Client: The target is a bacterial GFA family protein: MSETTPLKGSCHCGATTFEVTSPPKEVTRCNCTFCTKRGPLWAYYDPEQVKFTRREQVGTYDRNAPVAHHHCQTCGCGTWTDTPVWENNAPVPGKFKVGINSRLFDDFNLDAVRVVFLDGRNLW

The starting nanobody, numbered sequentially, is: QVQLVESGGGLVQAGGSLRLSCAASGSDLKGYTQGWYRQAPGKQRELVAAINGIGNTNYADSVKGRFTLSRDNAKNTVYLQMNSLKPEDTAVYYCNVFDNRTYWGQGTQVTVSS

Modelled complex:
């Protein structure tokens, strides 16, 4: 049986706010050039596990296809991604994960969370 | 400290099938990228298949459609189902996990006879 504890997050200015159904048990550090320059720590969720309560002034960077990277246009925070789910080297239509930048979680001890490395530079 | 143990290799006739297993111990590998590589005599080690933390897969073109990678997180094990095997698939197969650096198993020999 899993323990579910909702967790809230926001960008610095509050224009993007969200709630996830439970805290992440691990966060992902990708070494691709985009993630290296932006510095996010990704917590991945199914879309139904994420409730956006405010989405104002959202920018989207799409030159890191197939992943859509969102950010707050007001304060500059990297916020979330839409990350396609793949099977047999092909995206599954209509299936994606939401990557939350876990640095945006409120009242969350990010220093205590296990970091998993992803080789986005060479393999992904 | 992660330990990886491959099994399931052997001798098989062309057109046949094998299922490789890579059991991990010493750490929970949920969220990690795990994969299979192979090395034939005189060749560089090359990617066969990998699966990342969200379940996306990357297959070498030479095996696409014939090999299927799967993962059982409860058993901390990844599998490589190898169908329609060809003599060119003959190699030592290594599983790995990526955790800021790559950790390798000992390897298992696959030999496909004509």
């Amino acid at each position: 049986m899993s323990e579910t504890t909702p967790l809230k997050g926001s960008c610095h200015c509050g224009a993007t706010t969200f709630e996830v159904t439970s805290p992440p048990k691990e966060v992902t550090r990708c070494n691709c050039t985009f993630c290296t320059k932006r510095g996010p720590l990704w917590a991945y969720y199914d879309p139904e596990q994420v409730k956006f309560t405010r989405r104002e002034q959202v920018g989207t960077y799409d030159r890191n296809a197939p992943v859509a990277h969102h950010h707050c246009q007001t304060c500059g925070c990297g916020t979330w991604t839409d990350t396609p789910v793949w099977e047999n080297n092909a995206p599954v239509p209509g299936k994606f994960k939401v990557g939350i930048n876990s640095r945006l979680f409120d009242d969350f001890n990010l220093d205590a969370v296990r970091v998993v490395f992803l080789d986005g530079r060479n393999l992904w | 400290q992660v330990q990886l143990v491959e099994s399931g290799g052997g001798l098989v006739q062309a057109g046949g099938s094998l299922r490789l297993s890579c059991a991990a111990s010493g750490s929970d590998l949920k969220g990690y990228t795990q994969g299979w590589y192979r090395q034939a005599p005189g060749k560089q080690r090359e990617l066969v298949a990998a699966i990342n933390g969200i379940g996306n897969t990357n297959y070498a073109d030479s095996v696409k459609g014939r090999f299927t990678l799967s993962r059982d997180n409860a058993k901390n094990t990844v599998y490589l189902q190898m169908n329609s095997l060809k003599p060119e698939d003959t190699a030592v197969y290594y599983c790995n996990v990526f955790d800021n650096r790559t950790y390798w198993g000992q390897g298992t020999q696959v030999t496909v006879s004509s």

Consultant: Nothing here is measured in a lab; every structure and outcome comes from a computer prediction.

Client: What does N52F+D99V do to the nanobody?

Consultant: It is predicted to bind far more weakly. In the starting design, Asn52 in CDR2 rests against the target's Trp124, while Asp99 in CDR3 only grazes target Phe117. The variant has no reliable pose, so crowding by the phenylalanine ring is only a guess. The starting design remains the current lead.

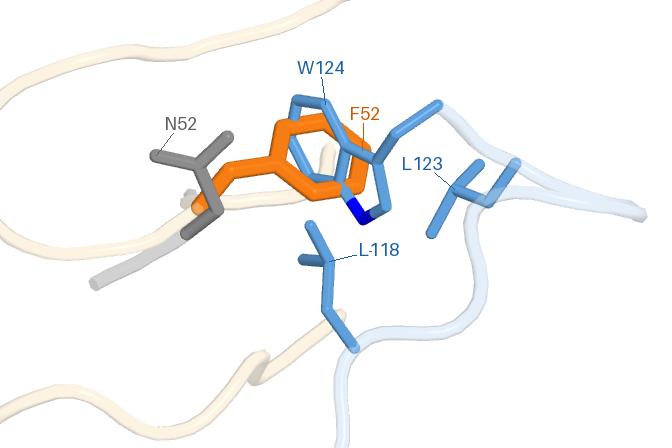
N52F laid onto the earlier design's pose near Leu118, Leu123 and Trp124, with the old side chain gray, the new one orange and target residues blue. Here and below, any dashes link polar atoms that lie close in one sampled model; the text counts only contacts that most of the models share.

Client: What about D99N+N100Q?

Consultant: Predicted affinity is lower, so the pair is dropped. The binder's Asn99 now touches target Val116 and hydrogen-bonds to the backbone of Phe117, while Gln100 leans on Phe117 as Asn100 does. These added contacts don't explain the decline.

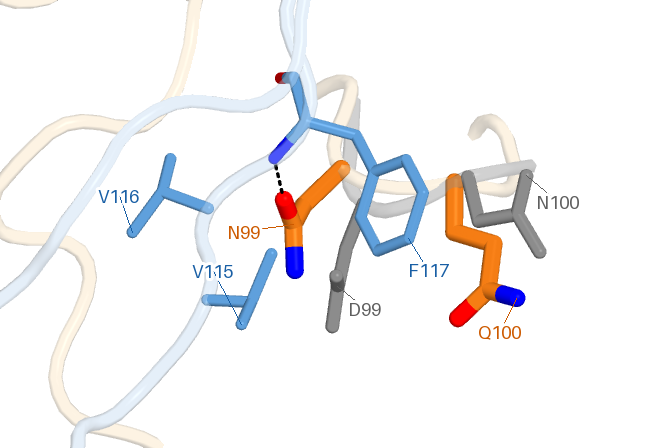
D99N+N100Q beside target Val115, Val116 and Phe117.

Client: And N52H+F98H?

Consultant: Predicted binding is sharply reduced, with no dependable pose, and neither change stays. In the current lead, Phe98 in CDR3 lies against target Phe117, Leu118 and Asp119. A smaller, more polar histidine may suit that partly greasy surface poorly, but the ring replacing binder Asn52 could equally be responsible.

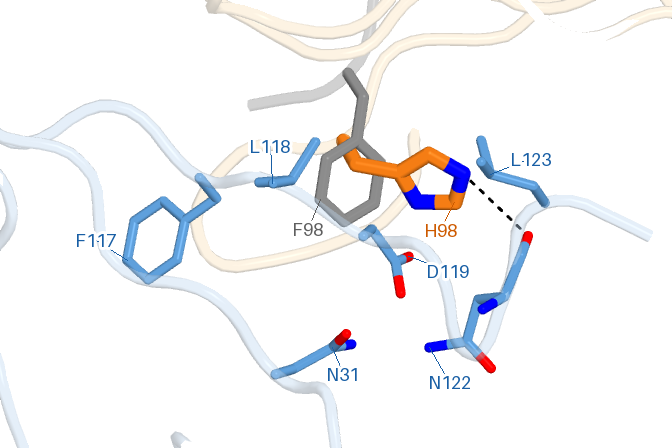
F98H among target Asn31, Phe117, Leu118 and Asp119.

Client: How does K30R+T102Q fare?

Consultant: It is predicted to bind more tightly and becomes the current lead. In CDR1, Arg30 keeps Lys30's backbone hydrogen bond to target Arg114, though the salt bridge to Glu26 is absent in this model. Binder Asp28 gains a salt bridge with Arg114, and binder Thr33 a hydrogen bond to target Trp124. Position 102 makes no lasting contact either way, so the benefit may be indirect.

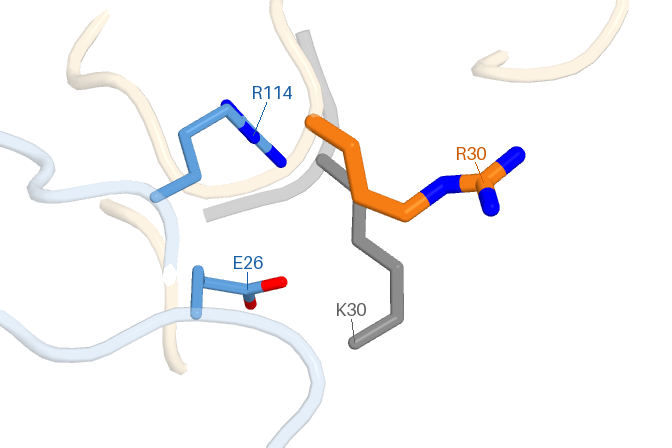
K30R near target Glu26 and Arg114.

Client: What happens with G53I+F98Y?

Consultant: Predicted binding is improved, and both changes carry forward. In CDR2, Ile53 reaches target Tyr44, which glycine, lacking a side chain, does not. Tyr98 retains the packing along target Phe117 to Asp119 and adds a hydrogen bond to target Asn31, plausibly through its hydroxyl. Binder Asn52 also meets target Leu118. Together these seem to outweigh losing the two bonds just gained by Asp28 and Thr33.

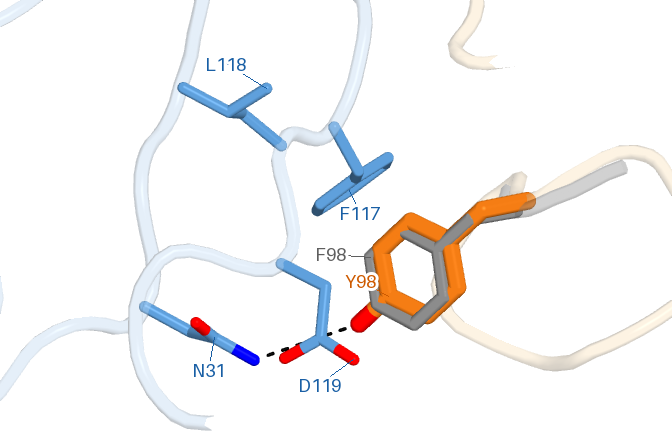
F98Y with target Asn31, Phe117, Leu118 and Asp119.

Client: What is the effect of G31A+N100H?

Consultant: The pair is predicted to be strongly deleterious and is set aside. The binder's Ala31 only brushes target Arg114 and Val116, and His100 still sits on Phe117. Binder Tyr32 gains a hydrogen bond to Arg114, but Arg30 loses its backbone bond there and its contact with target Lys25. Perhaps CDR1 needs the backbone freedom of glycine.

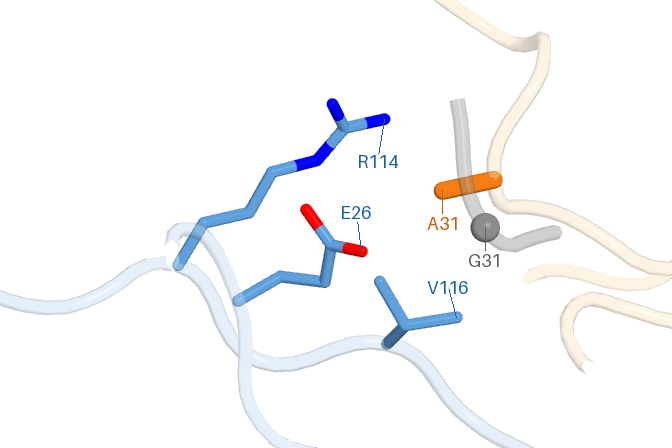
G31A near target Glu26, Arg114 and Val116.

Client: What about R30E+I54F+N56Y?

Consultant: Predicted affinity is much lower, and the current lead stands. There, Arg30 pairs with target Glu26 and contacts Lys25 and Arg114; Glu30 holds none of these, possibly repelled by Glu26. In CDR2, Phe54 keeps Ile54's contacts with target Tyr44, Thr83 and Lys97 and adds Trp86 and Trp124. However, Tyr56 lacks Asn56's hydrogen bonds to the backbone of target Pro84 and Trp86. The pose shifts, pulling binder Thr33 and Ala50 off Trp124.

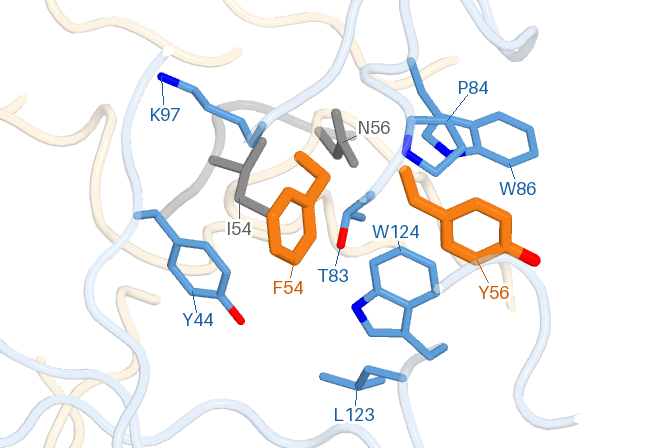
I54F+N56Y among target Tyr44, Pro84, Trp86, Lys97 and Trp124.

Client: And Y32N+I53V+T57I?

Consultant: This variant is predicted to bind more tightly, making it the current lead. Asn32 trades Tyr32's packing on target Val116 for a hydrogen bond to Arg114, and binder Asp28 regains its salt bridge there. Val53 still reaches target Tyr44, while Ile57, like threonine, just skims Trp86, Asn89 and Trp124. A better polar grip on Arg114 is a plausible reason, though no change is isolated.

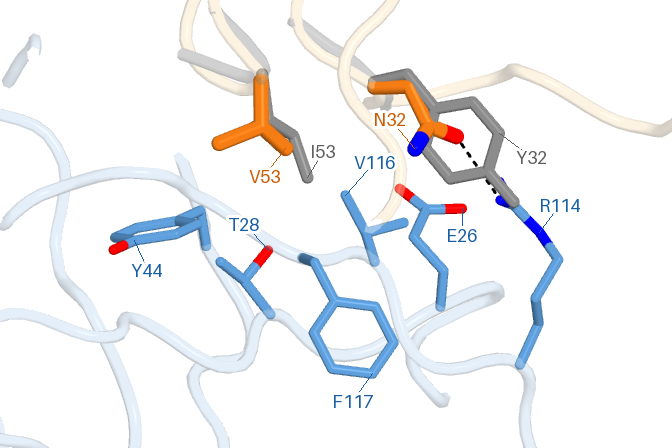
Y32N+I53V near target Tyr44, Arg114 and Val116.

Client: How does T33L+I51G fare?

Consultant: Predicted binding falls steeply, so it is discarded. In the current lead, Thr33 both touches and hydrogen-bonds to target Trp124. Leucine has no hydroxyl and makes no stable contact. Position 51 hardly meets the target either way, although glycine there might loosen the nanobody's own fold.

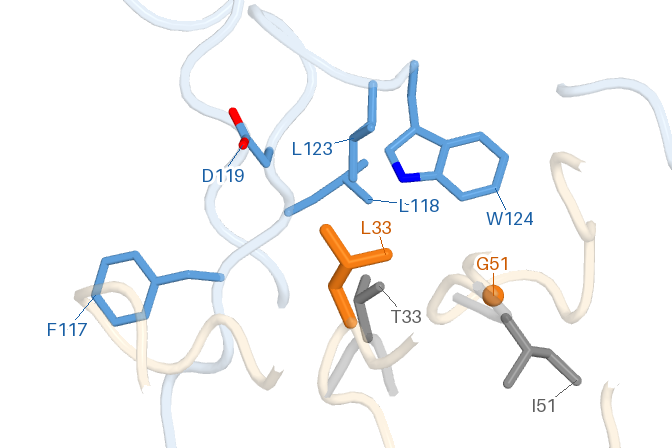
T33L+I51G near target Leu118, Leu123 and Trp124.

Client: What does A50V+N100I do?

Consultant: It is predicted to bind much more weakly and is not kept. Binder Ala50 sits against target Trp124, and Asn100 against Phe117. Valine's extra methyl groups may not fit beside the tryptophan, but without a trustworthy pose that remains speculation.

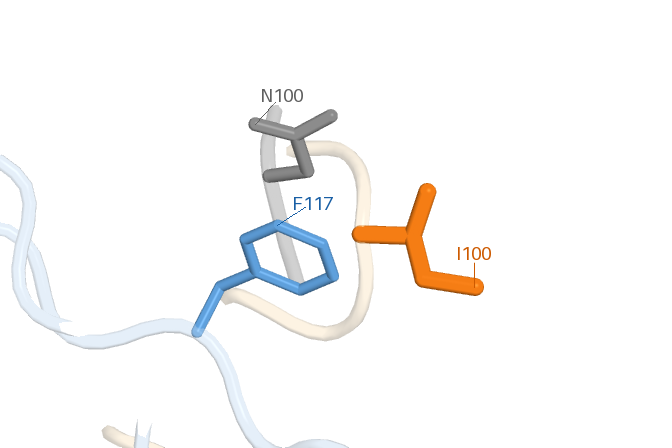
N100I laid onto the earlier design's pose beside target Phe117.

Client: What happens with N32P+N52T+Y59K?

Consultant: Predicted affinity drops a long way, leaving the current lead in place. Pro32 cannot supply Asn32's hydrogen bond to target Arg114, and binder Arg30 loses its backbone bond there too. Thr52 touches target Leu118 instead of Trp124, and binder Thr33 also stops packing on Trp124. In CDR2, Lys59 preserves Tyr59's contacts with target Asn89, so the damage seems likelier to lie around Arg114 and Trp124.

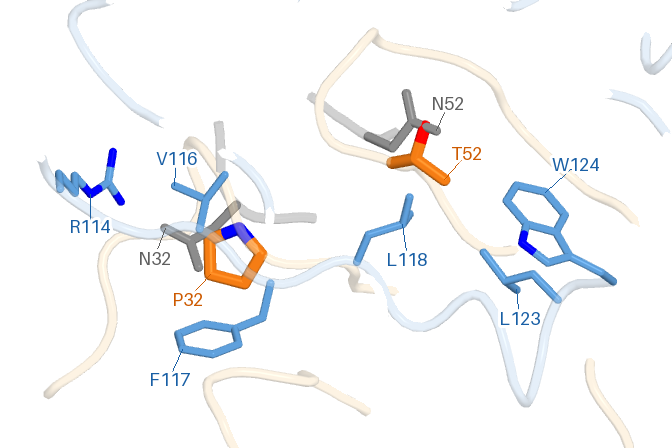
N32P+N52T near target Arg114, Leu118 and Trp124.

Client: And A50R+Y59R?

Consultant: The combination is predicted to be highly deleterious and is dropped. Arg50 lies against target Leu123 rather than Trp124, and Arg59 adds a hydrogen bond to target Asn88. Meanwhile binder Thr33 leaves Trp124, framework Leu47 leaves Leu123, and Asn56 loses its bond to target Pro84. As with valine, a larger side chain at 50 may disturb the fit around the target's C-terminal end.

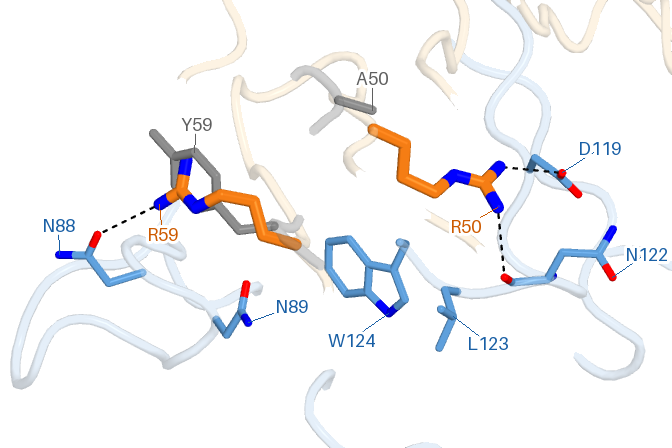
A50R+Y59R near target Asn88, Asn89, Leu123 and Trp124.

Client: What about N32D+I51F+N58G?

Consultant: Predicted binding is greatly reduced, with no credible pose, so none of these stays. Glycine removes binder Asn58's side chain, which hydrogen-bonds to the backbone of target Leu123 and rests on Trp124. Asp32 could in principle pair with target Arg114, and Phe51 adds bulk where there is little target contact. The three effects can't be separated.

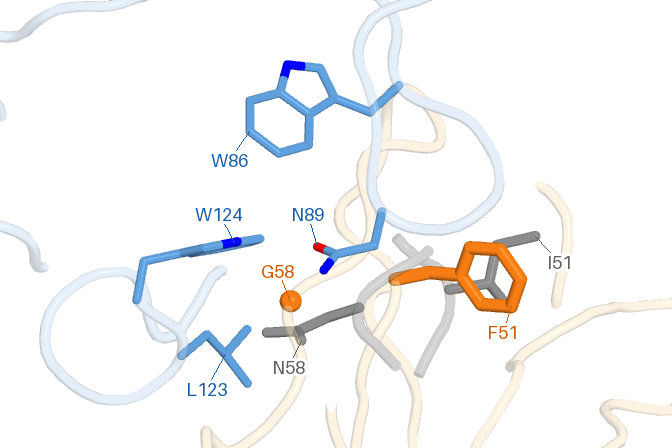
I51F+N58G near target Trp86, Leu123 and Trp124.

Client: How does V53T+N100F fare?

Consultant: It is predicted to bind far more weakly, and the current lead holds. Thr53 leaves target Tyr44, hydrogen-bonds to target Thr28 and touches Val116 through Leu118, while binder Ile54 loses target Lys97. Phe100 adds target Arg29 to its Phe117 contact. The hydroxyl may draw CDR2 away from a position that valine and isoleucine support, though Phe100 could also contribute.

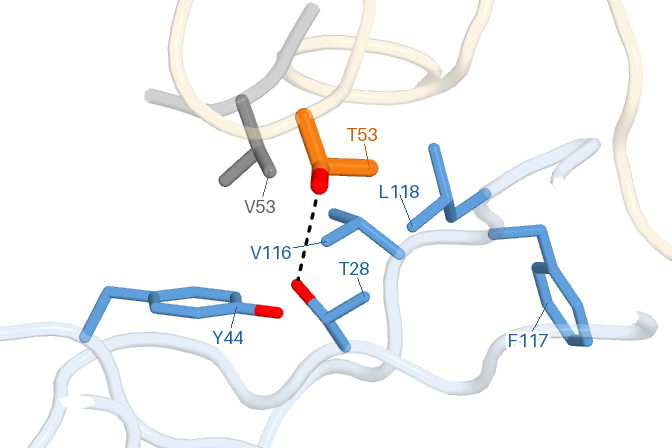
V53T among target Thr28, Tyr44, Val116, Phe117 and Leu118.

Client: What is the effect of N32P+N56H+I57L?

Consultant: Predicted affinity is far lower, and the variant is abandoned. No pose is convincing, but the changes remove two hydrogen-bonding asparagines: Asn32 at target Arg114, and Asn56 at the Pro84 to Trp86 loop. Histidine, like tyrosine, may be the wrong shape for that loop's backbone. Position 57 has little contact to lose.

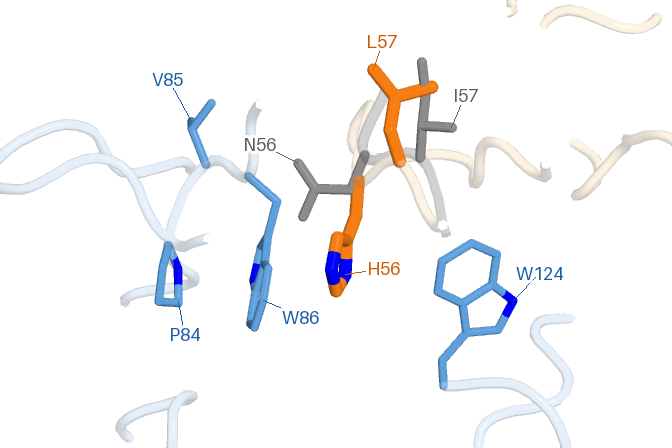
N56H+I57L beside target Pro84, Val85, Trp86 and Trp124.

Client: And T33I+Y59V?

Consultant: A large loss of binding is predicted, so neither is adopted. Ile33 touches target Leu118 and gives up Trp124, and binder Asp28 loses its salt bridge to target Arg114. Val59 keeps the backbone bond to target Asn89 but no longer packs against it. Since leucine at 33 also loses Trp124, threonine's small size and hydroxyl probably matter.

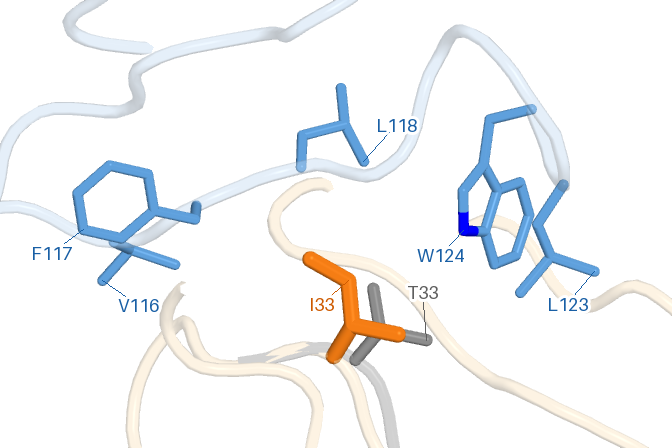
T33I near target Phe117, Leu118 and Trp124.

Client: What does I57T+N100Y do?

Consultant: Predicted binding is reduced, and the current lead is retained. Thr57 skims target Trp86, Asn89 and Trp124 just as Ile57 does, and Tyr100 rests on target Phe117 like Asn100. The contacts offer no explanation.

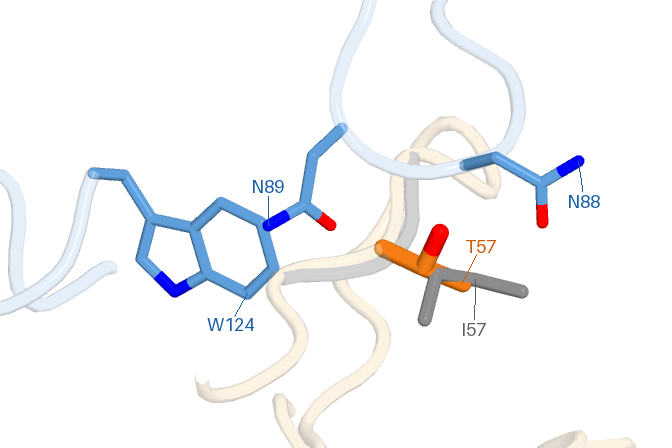
I57T near target Asn88, Asn89 and Trp124.

Client: Which design is best overall?

Consultant: The one from round eight, carrying K30R+Y32N+G53V+T57I+F98Y+T102Q. Its modelled interface is confident, and its predicted affinity is far higher than the starting design's.

Its sequence is: QVQLVESGGGLVQAGGSLRLSCAASGSDLRGNTQGWYRQAPGKQRELVAAINVIGNINYADSVKGRFTLSRDNAKNTVYLQMNSLKPEDTAVYYCNVYDNRQYWGQGTQVTVSS

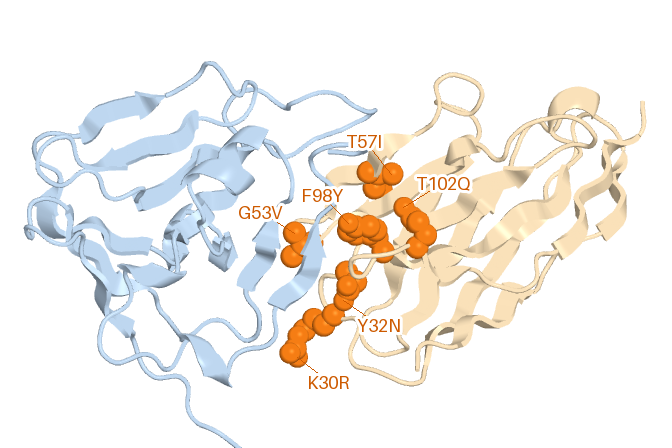
The final complex, with the target pale blue, the binder pale orange and side chains that differ from the start as orange spheres.

Client: So what does this target want from a binder?

Consultant: The predictions favor small or polar side chains around target Trp124: Thr33, Ala50, Asn52 and Asn58, with Leu47 against neighboring Leu123. At target Arg114 they favor a polar network from Asp28, Asn32 and the backbone of Arg30, whose positive side chain can pair with Glu26. Flexible Gly31 sits between them.

Target Tyr44 appears to suit branched hydrophobic residues, with valine or isoleucine at 53 and isoleucine at 54. Binder Asn56 bonds to the backbone of the Pro84 to Trp86 loop, and Tyr59 and Lys64 rest on target Asn89. The strand around target Phe117 takes an aromatic residue at 98, tyrosine in the best design, alongside Asn100, where every replacement accompanies weaker predicted binding.

The predictions argue against added bulk at 33, 50, 52 and 56, proline at 32, negative charge at 30 and a polar residue at 53. Because the changes come in groups, these preferences are inferences, and extra contacts alone are a poor guide: several variants gain them and are still predicted to bind more weakly.